Target, a bacterial DsrH family protein: MALVLVKYGTDHPVEKLKIRSAKAEDKIVLIQNGVFWALEELETPAKVYAIKDDFLARGYSEEDSKVPLITYSEFIDLLEGEEKFIG

Starting minibinder: SSSHLNEFVKLVKKVSPKVARVITRDYNDFIASLKGEGLPPADAYGSLRGLLIAAFEYAIKRTKEKKELERLFNIVMSEIERELKAKLNS

All structures and outcomes here came from comparing computed predictions, and none was measured.

## Round 1: Tyr58Val

Once Tyr58Val was introduced, the design became a weaker predicted binder than the starting one, which remained the working design. Tyr58, on the binder's helix 3, had rested against the target's Ile76 and Glu80, whereas valine reached only Ile76. A new salt bridge from binder Arg62 to target Glu80 apparently did not make up for the missing ring.

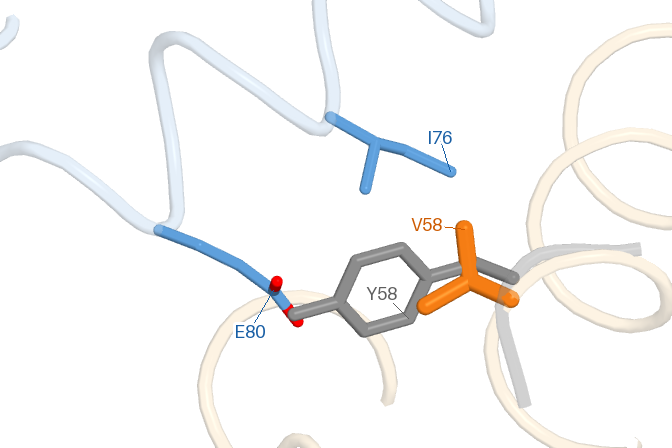
Tyr58Val, with the old side chain in gray, the new one in orange, and target residues Ile76 and Glu80 in blue. Here and below, any dashes link polar atoms that lie close in one sampled model; the description keeps to bonds found in a majority of the models.

## Round 2: Arg21Gln

With Arg21Gln installed, the binder was predicted to be about equivalent, and the change was not kept. Both side chains at this helix 2 position lay against the target's Phe85, suggesting that the contact did not need arginine's charge.

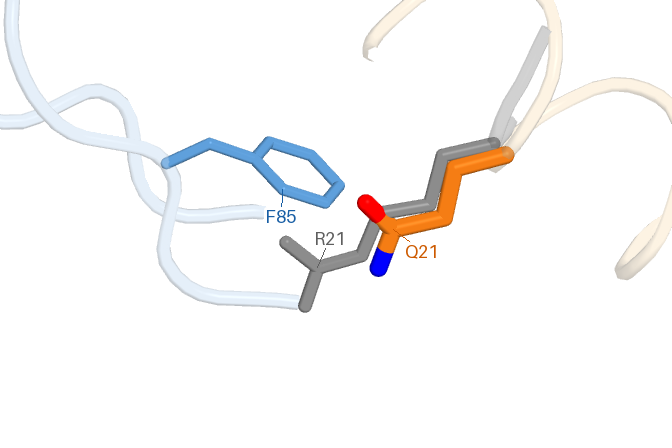
Arg21Gln beside target Phe85.

## Round 3: Val19Thr

Within the binder, the Val19Thr change did not appreciably alter predicted affinity, so valine stayed. Threonine, similar in shape, preserved this helix 2 contact with the target's Ile76. Binder Leu51 also picked up target Phe75, without evident benefit.

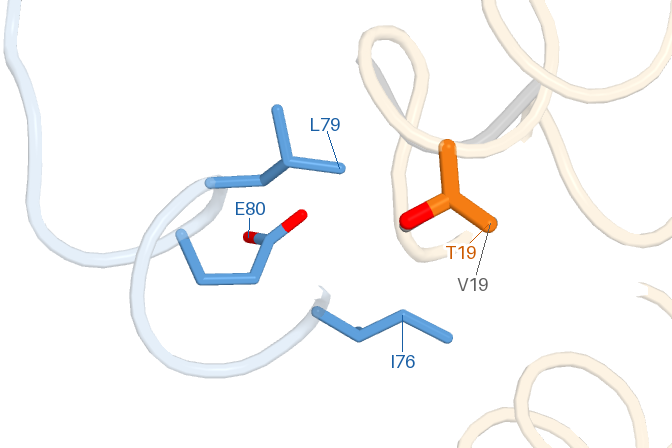
Val19Thr with target Ile76, Leu79 and Glu80.

## Round 4: Leu51Phe and Ala54Arg

Once Leu51Phe and Ala54Arg were introduced, predicted binding became far weaker, and both were dropped. The original helix 3 residues had sat against the target's Tyr72. The altered binder could not be placed reliably, so its contacts were unknown. Larger side chains may have crowded a close fit, but neither could be blamed individually.

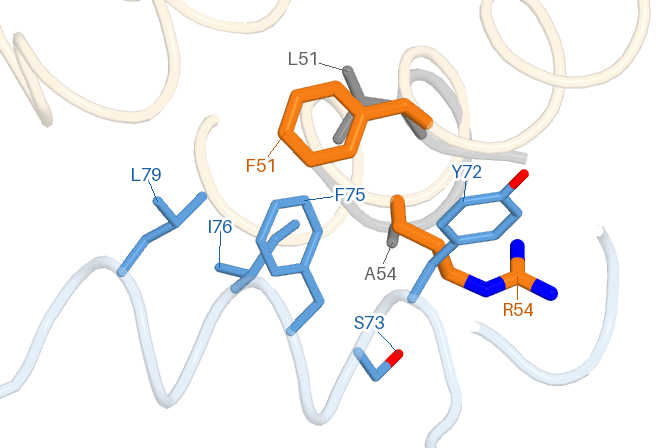
Leu51Phe and Ala54Arg with target Tyr72, Ser73, Phe75, Ile76 and Leu79.

## Round 5: Arg25Met

With Arg25Met installed, the binder was predicted to be superior and became the working design. Arg25, on helix 2, had pressed against the target's Lys7, bringing two positive charges together. Methionine lay against target Phe85 instead, probably relieving the repulsion while offering a nonpolar surface to the ring. Elsewhere, binder Asp43 gained a salt bridge to target Arg58.

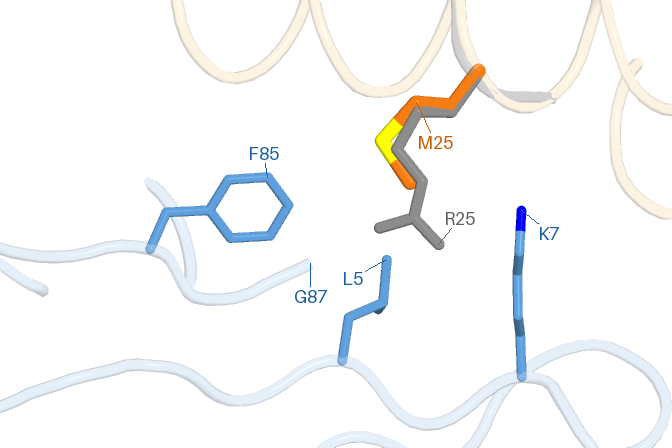
Arg25Met with target Leu5, Lys7, Phe85 and Gly87.

## Round 6: Asp43Leu

The Asp43Leu change greatly increased the binder's predicted affinity and was carried forward. On helix 3, it traded the salt bridge with target Arg58 for packing against Ala57 and Arg58. Binder Asp26 also gained a hydrogen bond to target Gln32, and binder Ser47 a backbone hydrogen bond with target Tyr72.

Leucine plausibly suited the alanine methyl group and the hydrocarbon stretch of arginine, and avoided the cost of stripping water from a charged aspartate.

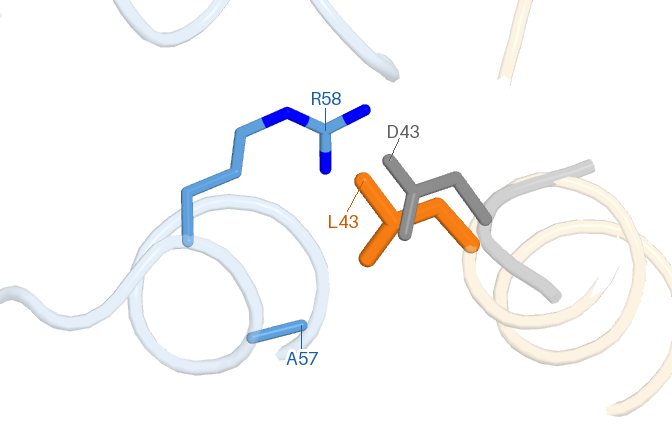
Asp43Leu beside target Ala57 and Arg58.

## Round 7: Ile80Ala

Once Ile80Ala was introduced, modelled binding became neither tighter nor weaker, and the change was left out. Neither residue at this helix 4 position made lasting contact with the target. The backbone hydrogen bond between binder Ser47 and target Tyr72 disappeared at no apparent cost.

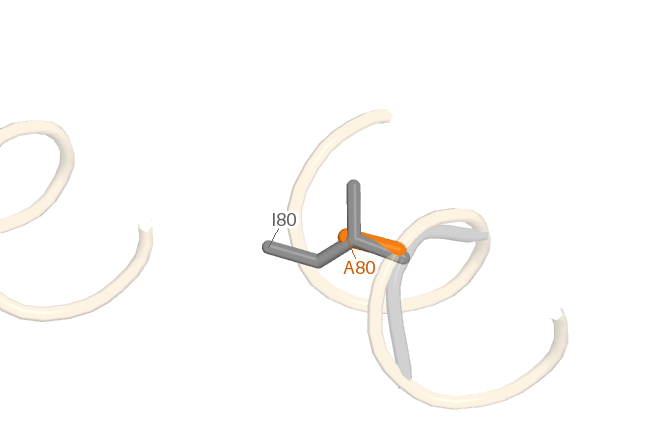
Ile80Ala, with no target residue near enough to be drawn.

## Round 8: Leu43Gln and Leu51His

With Leu43Gln and Leu51His installed, the binder was predicted to be far inferior, so both helix 3 leucines stayed. Gln43 touched and hydrogen-bonded to target Arg58 but gave up Ala57, while His51 kept target Tyr72 and added Phe75.

Elsewhere, binder Asp29 gained a hydrogen bond to target Gln32, and binder Ala54 reached target Ile76. Binder Leu39 left target Asn33, and binder Ser47 lost its backbone bond with Tyr72. Putting polar groups in place of nonpolar packing was a likely cause of the decline, though the two changes were not separated.

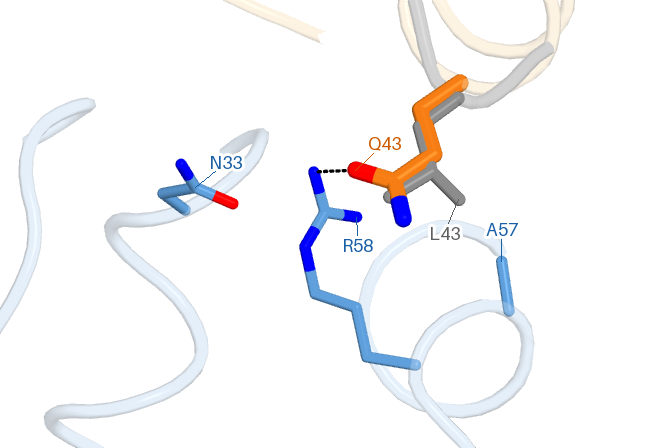
Leu43Gln with target Asn33, Ala57 and Arg58.

## Round 9: Arg21Gln and Ile31Lys

Within the binder, Arg21Gln and Ile31Lys together left predicted affinity about the same, and neither was adopted. Gln21 still met the target's Phe85, and position 31, also on helix 2, had no consistent target contact before or after. Binder Asp26 lost its hydrogen bond to target Gln32, hinting that this bond contributed little.

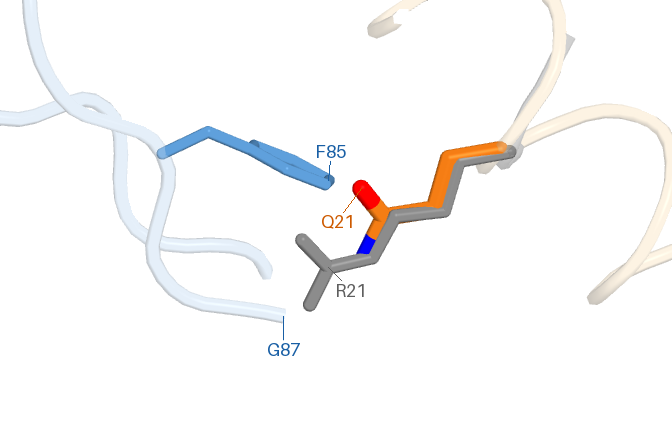
Arg21Gln with target Phe85 and Gly87.

## Round 10: Val19Thr

Once Val19Thr was introduced, now alongside Met25 and Leu43, predicted binding was neither tighter nor weaker, and the working design stood. Threonine again held the contact with target Ile76. Binder Leu39 parted from target Asn33, and binder Tyr58 lost a hydrogen bond to target Glu80, without a clear penalty.

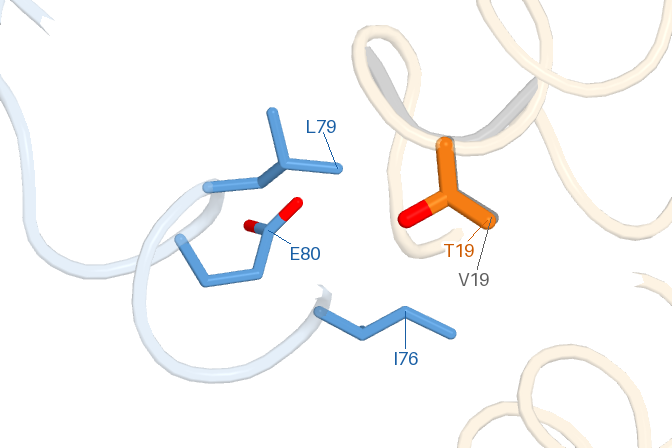
Val19Thr near target Ile76, Leu79 and Glu80.

## Round 11: Leu51Ile

With Leu51Ile installed, the binder proved equivalent in the predictions, and leucine was retained. Leucine had leaned on the target's Tyr72, while isoleucine also reached Phe75 and Ile76. Binder Ser47 lost its backbone bond with Tyr72. Either aliphatic side chain seemed to fit, and touching more residues brought no net advantage.

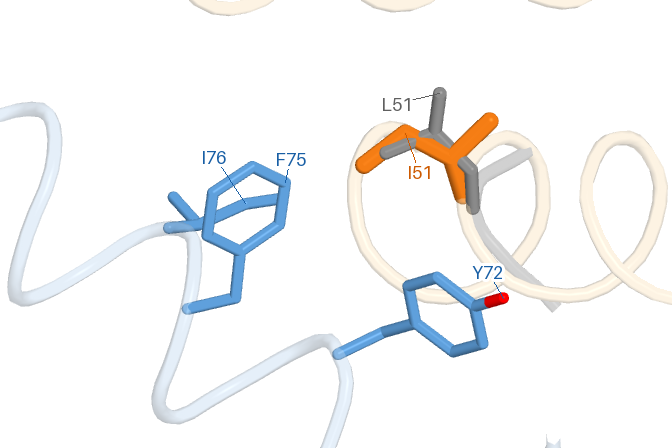
Leu51Ile with target Tyr72, Phe75 and Ile76.

## Round 12: Arg21Gln and Glu65Lys

The Arg21Gln and Glu65Lys changes did not noticeably alter computed affinity and were set aside. Gln21 preserved the contact with target Phe85. Position 65, in a binder loop, did not engage the target with either charge, which probably explained why the reversal was tolerated.

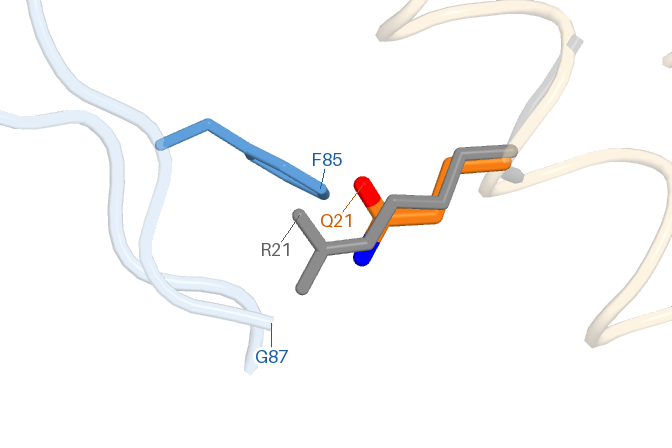
Arg21Gln near target Phe85 and Gly87.

## Round 13: Ser2Asn and Val19Thr

Once Ser2Asn and Val19Thr were introduced, the design was expected to bind about as tightly as before, and neither was kept. Position 2, in the binder's opening loop, had no stable target contact, and Thr19 stayed against target Ile76. The hydrogen bonds from binder Ser47 and Tyr58 to target Tyr72 and Glu80, respectively, were lost and again appeared dispensable.

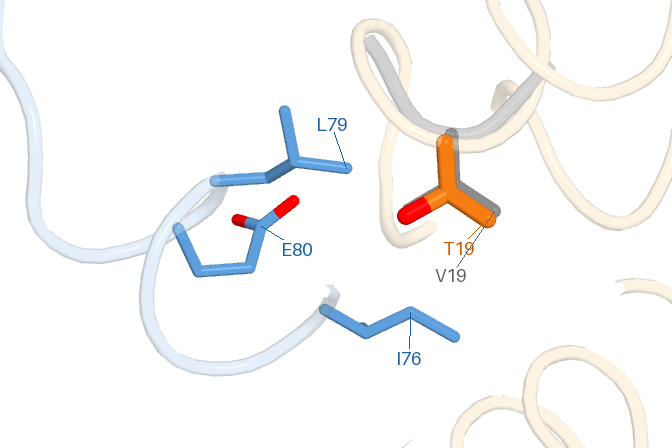
Val19Thr alongside target Ile76, Leu79 and Glu80.

## Round 14: Asp26His and Ala55Met

With Asp26His and Ala55Met installed, the binder was modelled as equivalent, leaving the working design unchanged. On helix 2, Asp26 had hydrogen-bonded to the target's Gln32, whereas histidine only grazed Ile31 and Gln32. On helix 3, Ala55 had brushed target Ile76, and methionine found no regular partner. Binder Val22 gained contact with target Leu79, but neither new side chain settled firmly on the target.

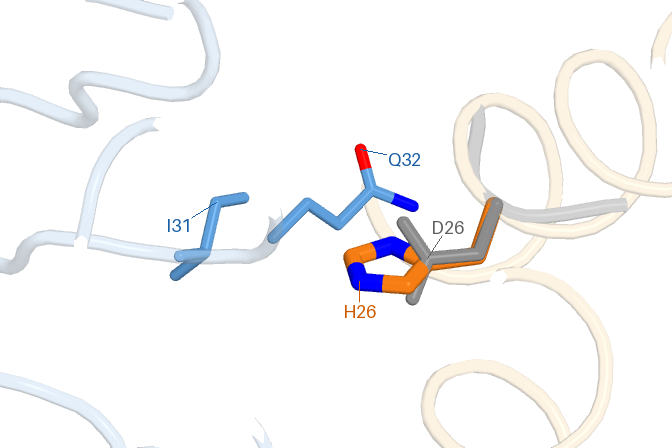
Asp26His beside target Ile31 and Gln32.

## Round 15: Arg21Gln and Asp26Leu

Within the binder, Arg21Gln and Asp26Leu together increased predicted affinity, and both entered the working design. Gln21 stayed on target Phe85, while Leu26 replaced the hydrogen bond to target Gln32 with packing against Ile31 and Gln32. Binder Ala54 gained target Ser73, and binder Ser47 lost its backbone bond with target Tyr72.

Because Arg21Gln had been neutral alone and in other pairs, leucine's nonpolar packing was the likelier source of the gain, although Asp26Leu was never tried by itself.

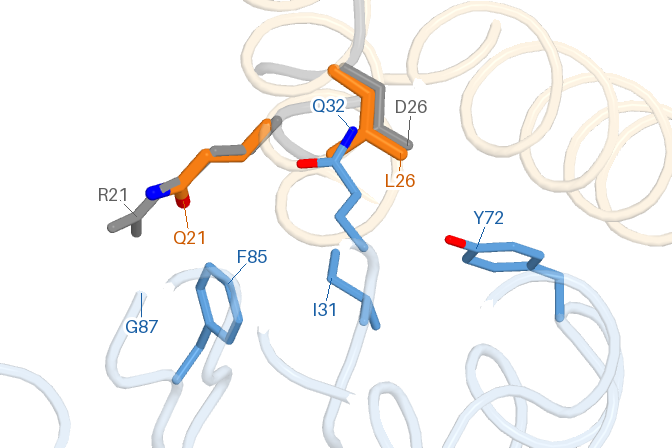
Asp26Leu and Arg21Gln with target Ile31, Gln32, Tyr72, Phe85 and Gly87.

## Round 16: Lys18Met and Ser47Lys

Once Lys18Met and Ser47Lys were introduced, the design became a far weaker predicted binder, and both were discarded. Lys18, on helix 2, had hydrogen-bonded to the backbone of target Leu79 and Glu82 while lying against Leu79, Glu80 and Phe85. Methionine touched target Leu5, Leu79 and Phe85 but could not donate those bonds. On helix 3, Ser47 had contacted target Gln32 and hydrogen-bonded to Asp54, whereas lysine formed a salt bridge with Asp54.

The binder also shifted. Its Met25 reached target Ile31, its Leu26 moved from Ile31 to target Tyr72, its Val22 left Phe85, and its Ser16 lost a hydrogen bond to Glu80. Lost backbone anchoring, extra bulk at position 47, or both may have been responsible.

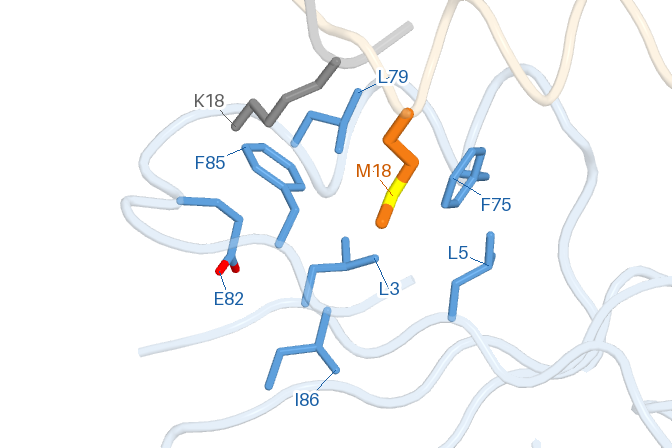
Lys18Met among target residues including Leu5, Leu79, Glu82 and Phe85.

## The resulting design

The best design came from round 15 and carried Arg21Gln, Arg25Met, Asp26Leu and Asp43Leu. It was predicted to bind far better than the start, with a confidently modelled interface.

Final sequence: SSSHLNEFVKLVKKVSPKVAQVITMLYNDFIASLKGEGLPPALAYGSLRGLLIAAFEYAIKRTKEKKELERLFNIVMSEIERELKAKLNS

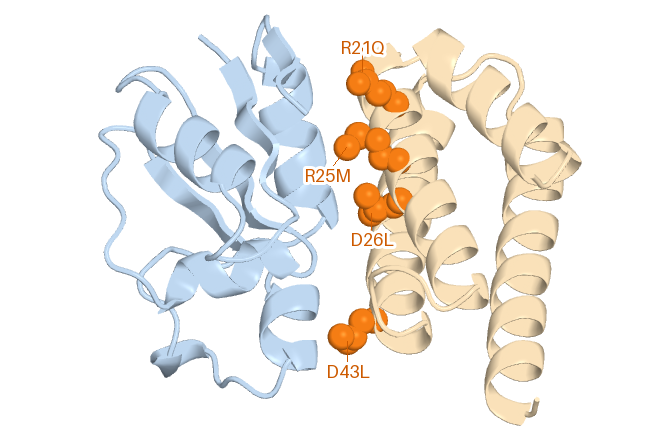
The whole final complex, with the target in pale blue, the binder in pale orange, and side chains that differ from the start as orange spheres.

## What this target wanted

The predictions favored uncharged, nonpolar side chains at three initially charged binder positions on helices 2 and 3. Met25 ended up against target Leu5 and Lys7, Leu26 against Ile31 and Gln32, and Leu43 against Ala57 and Arg58.

Binder positions 19, 22, 51, 54 and 58 covered the target's Tyr72, Phe75 and Ile76. Valine or threonine served at 19, leucine or isoleucine at 51, and tyrosine was favored over valine at 58. Arginine and glutamine at 21 did about equally well against target Phe85.

The favored design also kept polar links from binder Ser16 to target Glu80, Lys18 to the target backbone, Asp29 to target Lys7, and Ser47 to target Asp54, although none of these binder residues was changed alone.

The predictions argued against a positive charge at binder position 25, beside target Lys7. They also strongly disfavored three paired changes in the binder: larger residues at 51 and 54, polar residues at 43 and 51, and methionine at 18 with lysine at 47.